# Side-chain replacements in an antibody against NrdH-redoxin

NrdH-redoxin is a small, glutaredoxin-like bacterial protein that supplies electrons to ribonucleotide reductase.

Target sequence: MTIYTSPSCTNCQALKAYLKNKGIDFKEIDVSIDQDAFSKVVIKTKKMELPIIEYKDKYLVGFNINEIEKLYE

The site spans the helical stretch from Q35 to I43 and the loops on either side, which carry V31 to I33 and K46 to L50. The binder is an antibody Fv with a heavy chain (HC) and a light chain (LC).

Starting design: VH: QVQLQESGPGLVKPSETLSLTCTVSGGSINIENVAWGWIRQPPGKGLEWIGSIEYDGNTNYNPSLKSRVTISVDTSKNQFSLKMNSMTAADTAVYYCARALLFVRYSSDDPYTAPVNYWGQGTLVTVSS VL: QSALTQPPSVSGAPGQRVAISCTGSSANIGDGNYVHWYQQLPRTAPKLLIYGNKMKTSGVPDRFSGSQSGTSASLVITGLQPEDEADYFCQSYDDSLDADVFGTGTKVTVL

Structure prediction before any mutation:
Amino acid sequence: MTIYTSPSCTNCQALKAYLKNKGIDFKEIDVSIDQDAFSKVVIKTKKMELPIIEYKDKYLVGFNINEIEKLYE
Amino acid sequence: QVQLQESGPGLVKPSETLSLTCTVSGGSINIENVAWGWIRQPPGKGLEWIGSIEYDGNTNYNPSLKSRVTISVDTSKNQFSLKMNSMTAADTAVYYCARALLFVRYSSDDPYTAPVNYWGQGTLVTVSS
Amino acid sequence: QSALTQPPSVSGAPGQRVAISCTGSSANIGDGNYVHWYQQLPRTAPKLLIYGNKMKTSGVPDRFSGSQSGTSASLVITGLQPEDEADYFCQSYDDSLDADVFGTGTKVTVL
């Protein structure tokens, strides 16, 4: 699982806390540093909003627990 | 780590063609979802977009300059270039090469609203007799 | 280029708040196209400060913030510092010109 975050993003901190509590390993891409990686995912999702979750070629924009749980179905 | 460096003449005579090259280092010019561009700034004035070439070869030129501008890529040299015909004193400026990211345009399906995240150091081009 | 208008200059004492407007139209900012901001220190190339209306690049102090509303965008500097003295440019895409455009530029002076 790869997540796209920034230091100033409140929902990004909530997402990280949720994933850590569930014991889900993730790679974090800080978009304040790596704009190139963020551009590629923004093109696919057509949204410049944070956080973004990438898992097995699926993308979720925003922090929504119900949608995150559907990724594992 | 990507770095851009402009090269070319600092002096061009009126009516002649400006030819500038930008050398890309620290990364490949053959990269998806970027645009390679040229921006100029007359001394003491603002920034003017000249044009760009996207990774897929699509070109985008400032309408006021379009008739005399060509931007091209040489992937074998990791370079891109600007040709601007019919130079006048009004074209005296610092010329920057640039790399921009392609983002989403809200009004269309095409991905485009490009922040310029890498700038060359700039090269002064003077148009004088 | 004149599609995005900025005040020519703004000034403030150290510690004050300054705001830089970027006034566009329905063809650019009002069409939902993102705004990017550049800082140009004296005798240097511009550098990307904020992209996607409000996303700061690494190393940009917390006192900088960007926003967009309607056909306009704003860059705000709170707690103005002497090192913030620079030229600031907005950028967006204009759908009627089918081209990138820069704002007219704003010189920030620290008194």

Numbering is sequential along each chain, and residues without a chain label belong to the target. All structures and binding effects described here are computed, and none has been measured.

Initially, HC CDR3 lies against the helix, while LC CDR2 and the adjoining framework meet both flanking loops. Each mutant is built from, and compared with, the best design so far, called the reference.

## Contacts along the helix and its loops

The first mutant combines LC Y34I in CDR1 with LC T57H in CDR2 and is predicted to bind far more weakly. In the reference, LC Y34 rests against M48, and LC T57 only grazes S32 and Q35. The mutant cannot be placed reliably on the target. Losing the aromatic ring beside M48 may matter, but the two replacements cannot be separated.

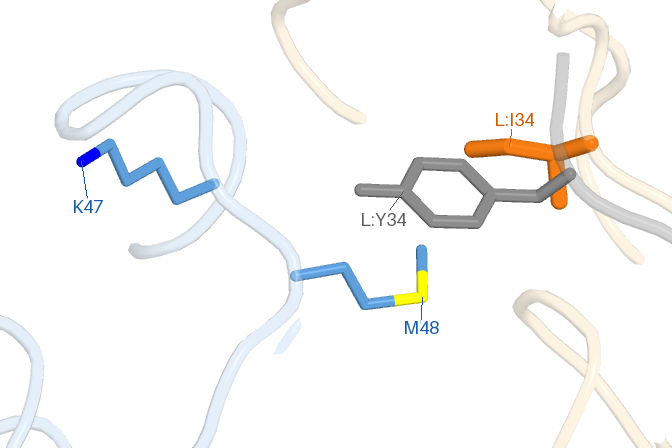
LC Y34I laid onto the earlier pose near K47 and M48, with the old side chain gray, the new one orange and target residues blue. In every panel, a dashed line is a polar contact in that particular model; the text counts only contacts that most of the models share.

HC Y118F, at the end of CDR3, gives a predicted gain and becomes the reference. The tyrosine only brushes D36, and the phenylalanine has no lasting contact. Elsewhere, HC F103 gains packing against F38 and V42, so removing the hydroxyl may help indirectly, by letting the loop settle differently.

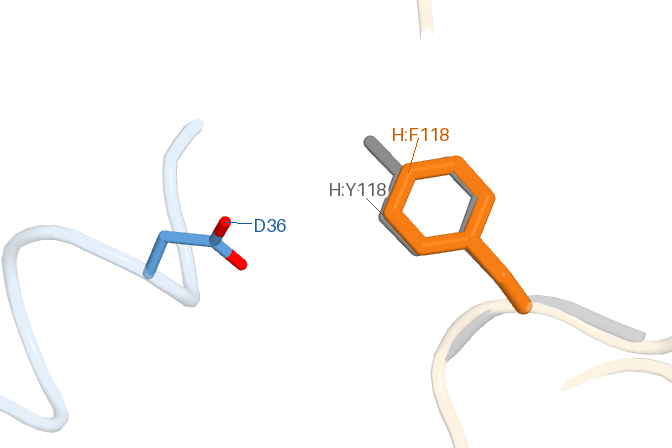
HC Y118F with target D36.

With HC L102Q in CDR3, predicted binding is greatly reduced. The leucine makes only slight contact with S39 and I43 in this reference, yet the glutamine mutant has no dependable pose. Such light contacts do not explain so large an effect.

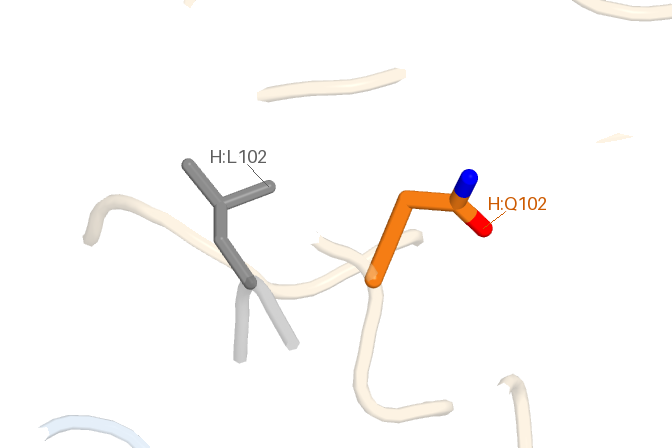
HC L102Q, with no target residue close enough to draw.

HC R99A, at the base of CDR3, comes out far behind in the prediction. The arginine forms a salt bridge with D36, and with alanine the binding arrangement becomes uncertain. A methyl group offers the carboxylate neither charge nor hydrogen bonds, which suggests that this pair anchors the loop.

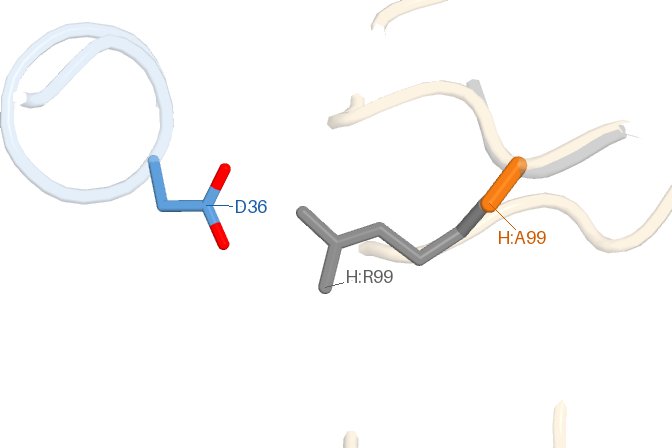
HC R99A laid onto the earlier pose beside D36.

## LC CDR2 and the neighboring HC loops

LC M55I, in CDR2, is predicted to bind much more tightly and is carried forward. Methionine packs against L50, whereas isoleucine meets both L50 and F38. The branched, less flexible side chain appears to fit this hydrophobic patch better.

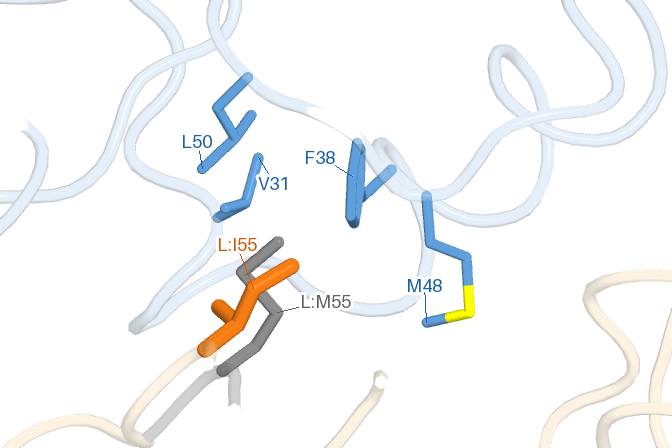
LC M55I among V31, F38, M48 and L50.

Pairing HC T113D in CDR3 with LC Y51N in the framework produces a large predicted loss. HC position 113 has no persistent contact in either form. LC Y51, however, hydrogen-bonds to the V31 backbone and lies against Q35, F38 and M48. The shorter asparagine keeps none of this, and the pose shifts. The missing tyrosine is the likelier cause, although it is not tested alone.

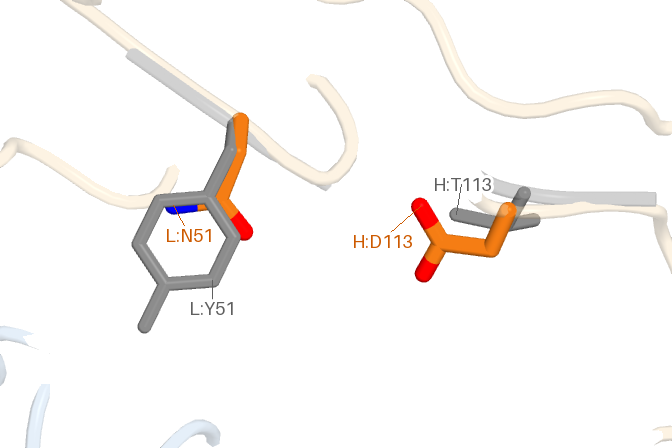
LC Y51N and HC T113D, with the old binder laid onto the new pose and no target residue close enough to draw.

HC P115Y, in CDR3, comes out ahead in the prediction and becomes the reference. Proline makes no sustained contact, while tyrosine reaches M48. Aromatic rings pack well against methionine, and this added surface plausibly accounts for the gain.

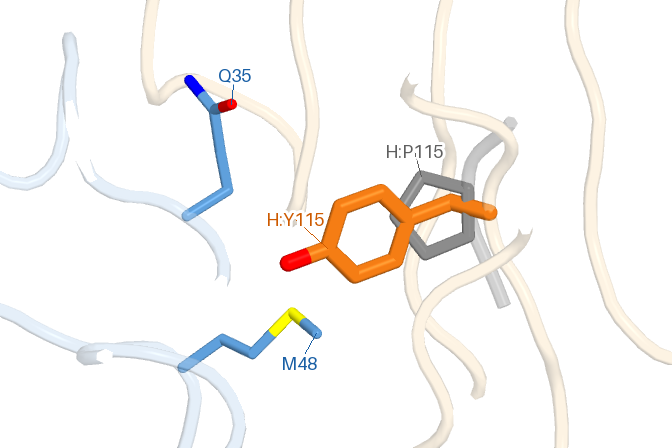
HC P115Y with Q35 and M48.

For HC L102N together with HC D109E, both in CDR3, predicted binding is essentially unchanged, and the reference stands. The backbone hydrogen bond from HC L102 to S39 gives way to a glancing contact, and the salt bridge from HC D109 to K46 disappears although glutamate keeps the charge. The contacts do not explain why these losses are tolerated.

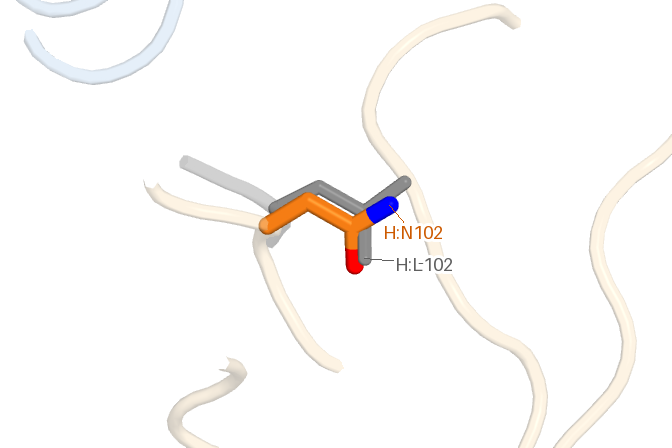
HC L102N, with no target residue near enough to be shown.

LC T57S, in CDR2, is predicted to bind more weakly. Threonine skims S32 and Q35, whereas serine forms a hydrogen bond with Q35. The new bond brings no net benefit, perhaps because threonine's branching helps to hold the local conformation.

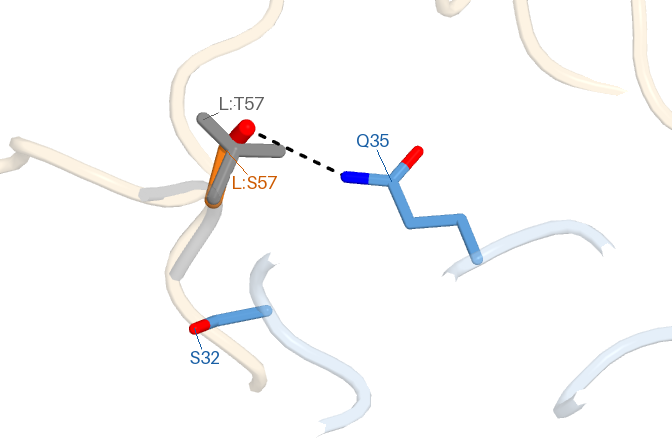
LC T57S beside S32 and Q35.

HC N33H, in CDR1, comes out about level in the prediction and is not kept. Asparagine and histidine both rest against I43, so the ring seems to add little.

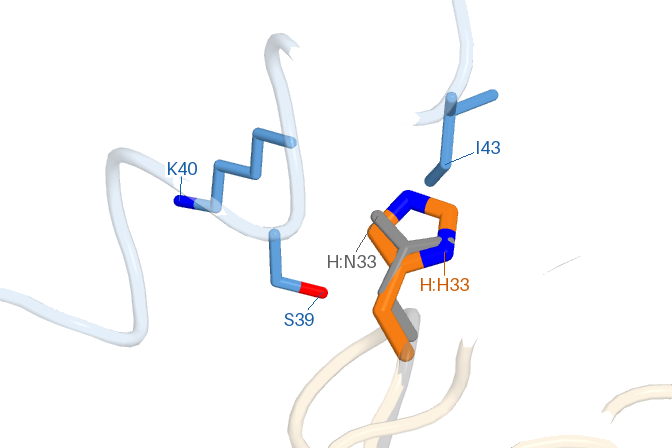
HC N33H near S39, K40 and I43.

LC I55M, which restores the original CDR2 residue, gives a large predicted loss. Methionine touches E49 and L50 but gives up the contact that isoleucine makes with F38. This mirrors the earlier replacement and supports the inference that engaging F38 and L50 together matters.

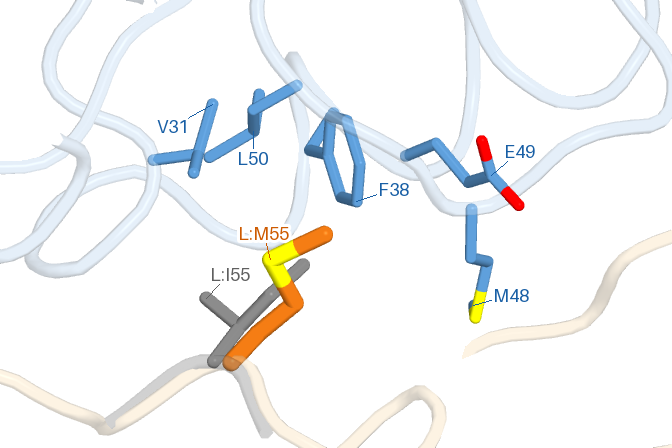
LC I55M among V31, F38, M48, E49 and L50.

## The middle of HC CDR3, facing I43 and K46

With HC R105D and HC P111L, predicted binding is improved, and both pass into the reference. HC position 105 has no stable contact before or after, while the new leucine reaches I43, which proline does not. HC F103 also gains contact with K46, and HC Y115 with Q35. The added hydrophobic packing may help, as may a more negative loop near the target's lysines, but neither replacement is isolated.

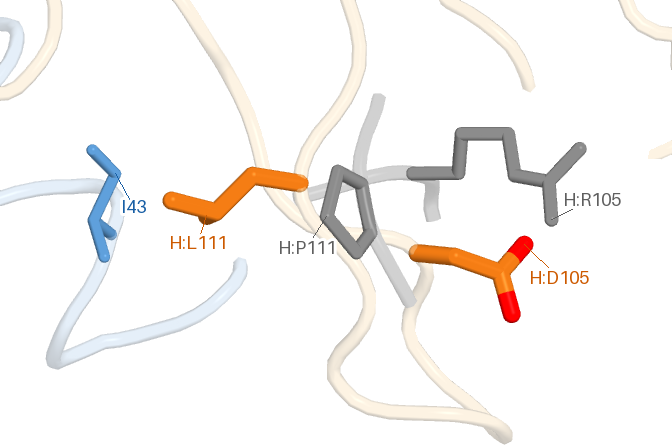
HC P111L and HC R105D, with target I43.

HC D109S comes out behind in the prediction. Aspartate pairs with K46, whereas the short, neutral serine makes no lasting contact. The lost charge may contribute, but the earlier mutant carrying HC D109E also lacks this bridge and holds level, so its value appears to depend on context.

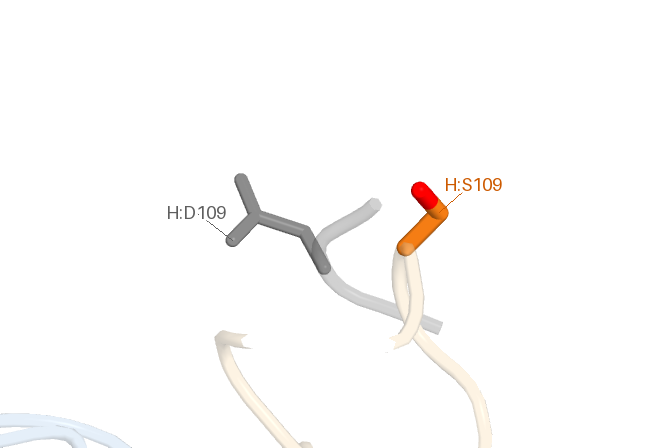
HC D109S, with the old binder laid onto the new pose and no target residue within drawing range.

HC L111R brings a predicted loss. Arginine does not maintain leucine's contact with I43, which HC Y106 now touches. K46 also loses both its packing with HC V104 and its salt bridge with HC D109. A positive side chain seems ill suited to a hydrophobic spot close to a lysine.

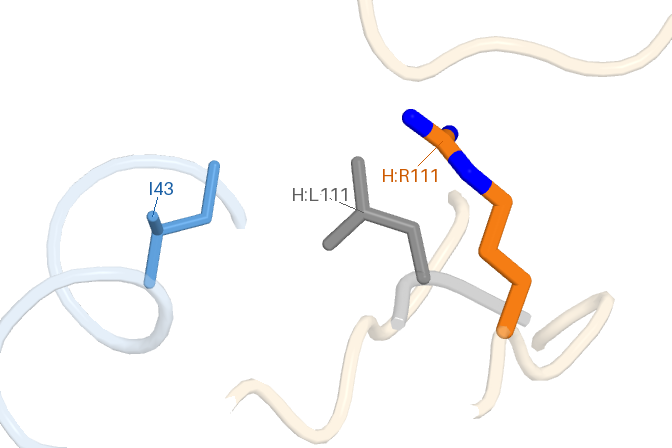
HC L111R with target I43.

HC V104I is predicted to bind more weakly. Valine sits against I43 and K46, but isoleucine holds neither, and HC L111 also comes away from I43. One extra carbon may be enough to disturb a close fit.

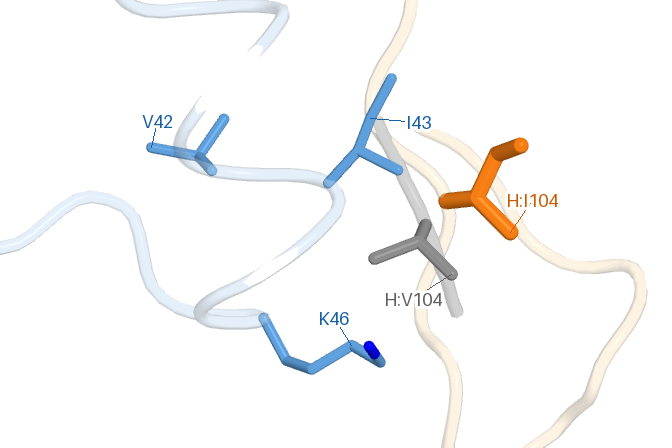
HC V104I near V42, I43 and K46.

Predicted binding is also reduced by HC V104Q. Glutamine only brushes I43, no longer packs against K46, and the salt bridge between HC D109 and K46 is lost. Since a larger hydrophobic residue and a larger polar one both fall behind, valine's compact shape is probably what suits this position.

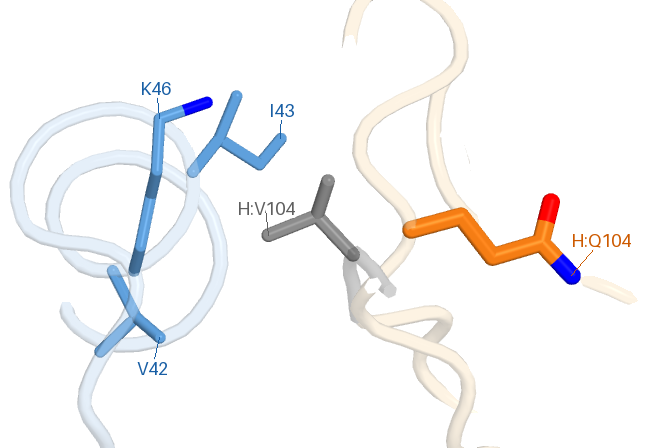
HC V104Q near V42, I43 and K46.

## The flanks at HC CDR1 and LC CDR2

HC N33H combined with LC T57P comes out far behind in the prediction. Histidine meets K40 in place of I43, while proline, like threonine, just grazes S32 and Q35. HC CDR3 rearranges: HC F103 gains F38 and S39, and HC D105 pairs with K46, but HC F103 and HC V104 leave K46 and HC L102 loses its backbone bond to S39. Because HC N33H alone is neutral in an earlier reference, suspicion falls on the proline, which could distort LC CDR2.

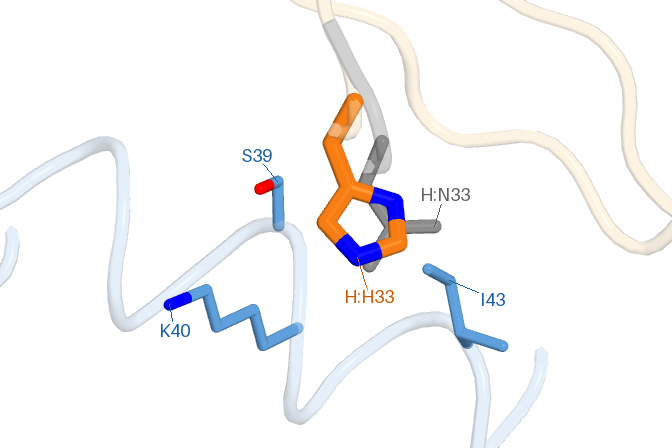
HC N33H beside S39, K40 and I43.

LC G52I with LC I55F, both in CDR2, gives a large predicted loss. In the reference, the glycine lightly touches M48 and the isoleucine lies against F38 and L50. No trustworthy pose emerges for the mutant. Two bulkier side chains may overfill this region, though their separate effects are unknown.

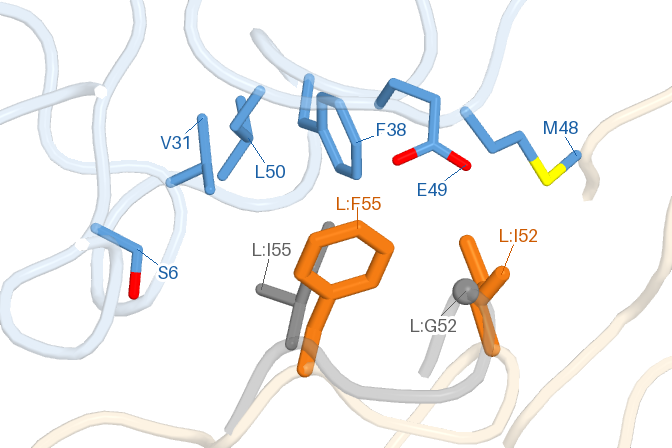
LC I55F and LC G52I among S6, V31, F38, M48, E49 and L50.

## The interface as a whole

The best design carries HC R105D, P111L, P115Y and Y118F together with LC M55I. It is predicted to bind much more tightly than the starting design, and its interface is modelled with confidence.

Final design: VH: QVQLQESGPGLVKPSETLSLTCTVSGGSINIENVAWGWIRQPPGKGLEWIGSIEYDGNTNYNPSLKSRVTISVDTSKNQFSLKMNSMTAADTAVYYCARALLFVDYSSDDLYTAYVNFWGQGTLVTVSS VL: QSALTQPPSVSGAPGQRVAISCTGSSANIGDGNYVHWYQQLPRTAPKLLIYGNKIKTSGVPDRFSGSQSGTSASLVITGLQPEDEADYFCQSYDDSLDADVFGTGTKVTVL

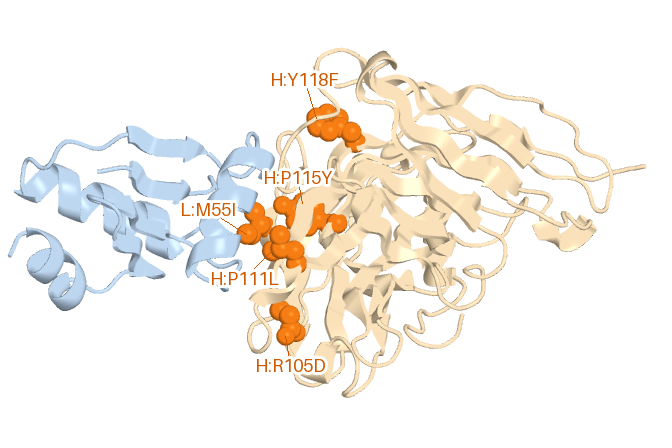
The whole final complex, with the target pale blue, the binder pale orange and side chains that differ from the start as orange spheres.

The predictions favor a binder that covers the target's hydrophobic surface with closely fitting side chains. F38 and L50 suit a branched isoleucine at LC 55. M48 is surrounded by rings from HC F103, HC Y115, LC Y34 and LC H36, while I43 suits a compact valine at HC 104 and a leucine at HC 111.

Polar contacts frame this packing. The predictions favor arginine at HC 99 opposite D36, which also hydrogen-bonds to HC N117, and, less decisively, aspartate at HC 109 opposite K46. Tyrosine at LC 51 supplies both a ring against F38 and a hydrogen bond to the V31 backbone, and the backbones of LC S58 and HC L102 bond to S32 and S39, respectively.

The predictions disfavor removing the partner of D36, enlarging HC 104, and placing arginine at HC 111, glutamine at HC 102 or methionine at LC 55. They also argue for keeping threonine at LC 57 and, on the evidence of paired replacements only, against shrinking the LC tyrosines or adding bulk at LC 52 and 55.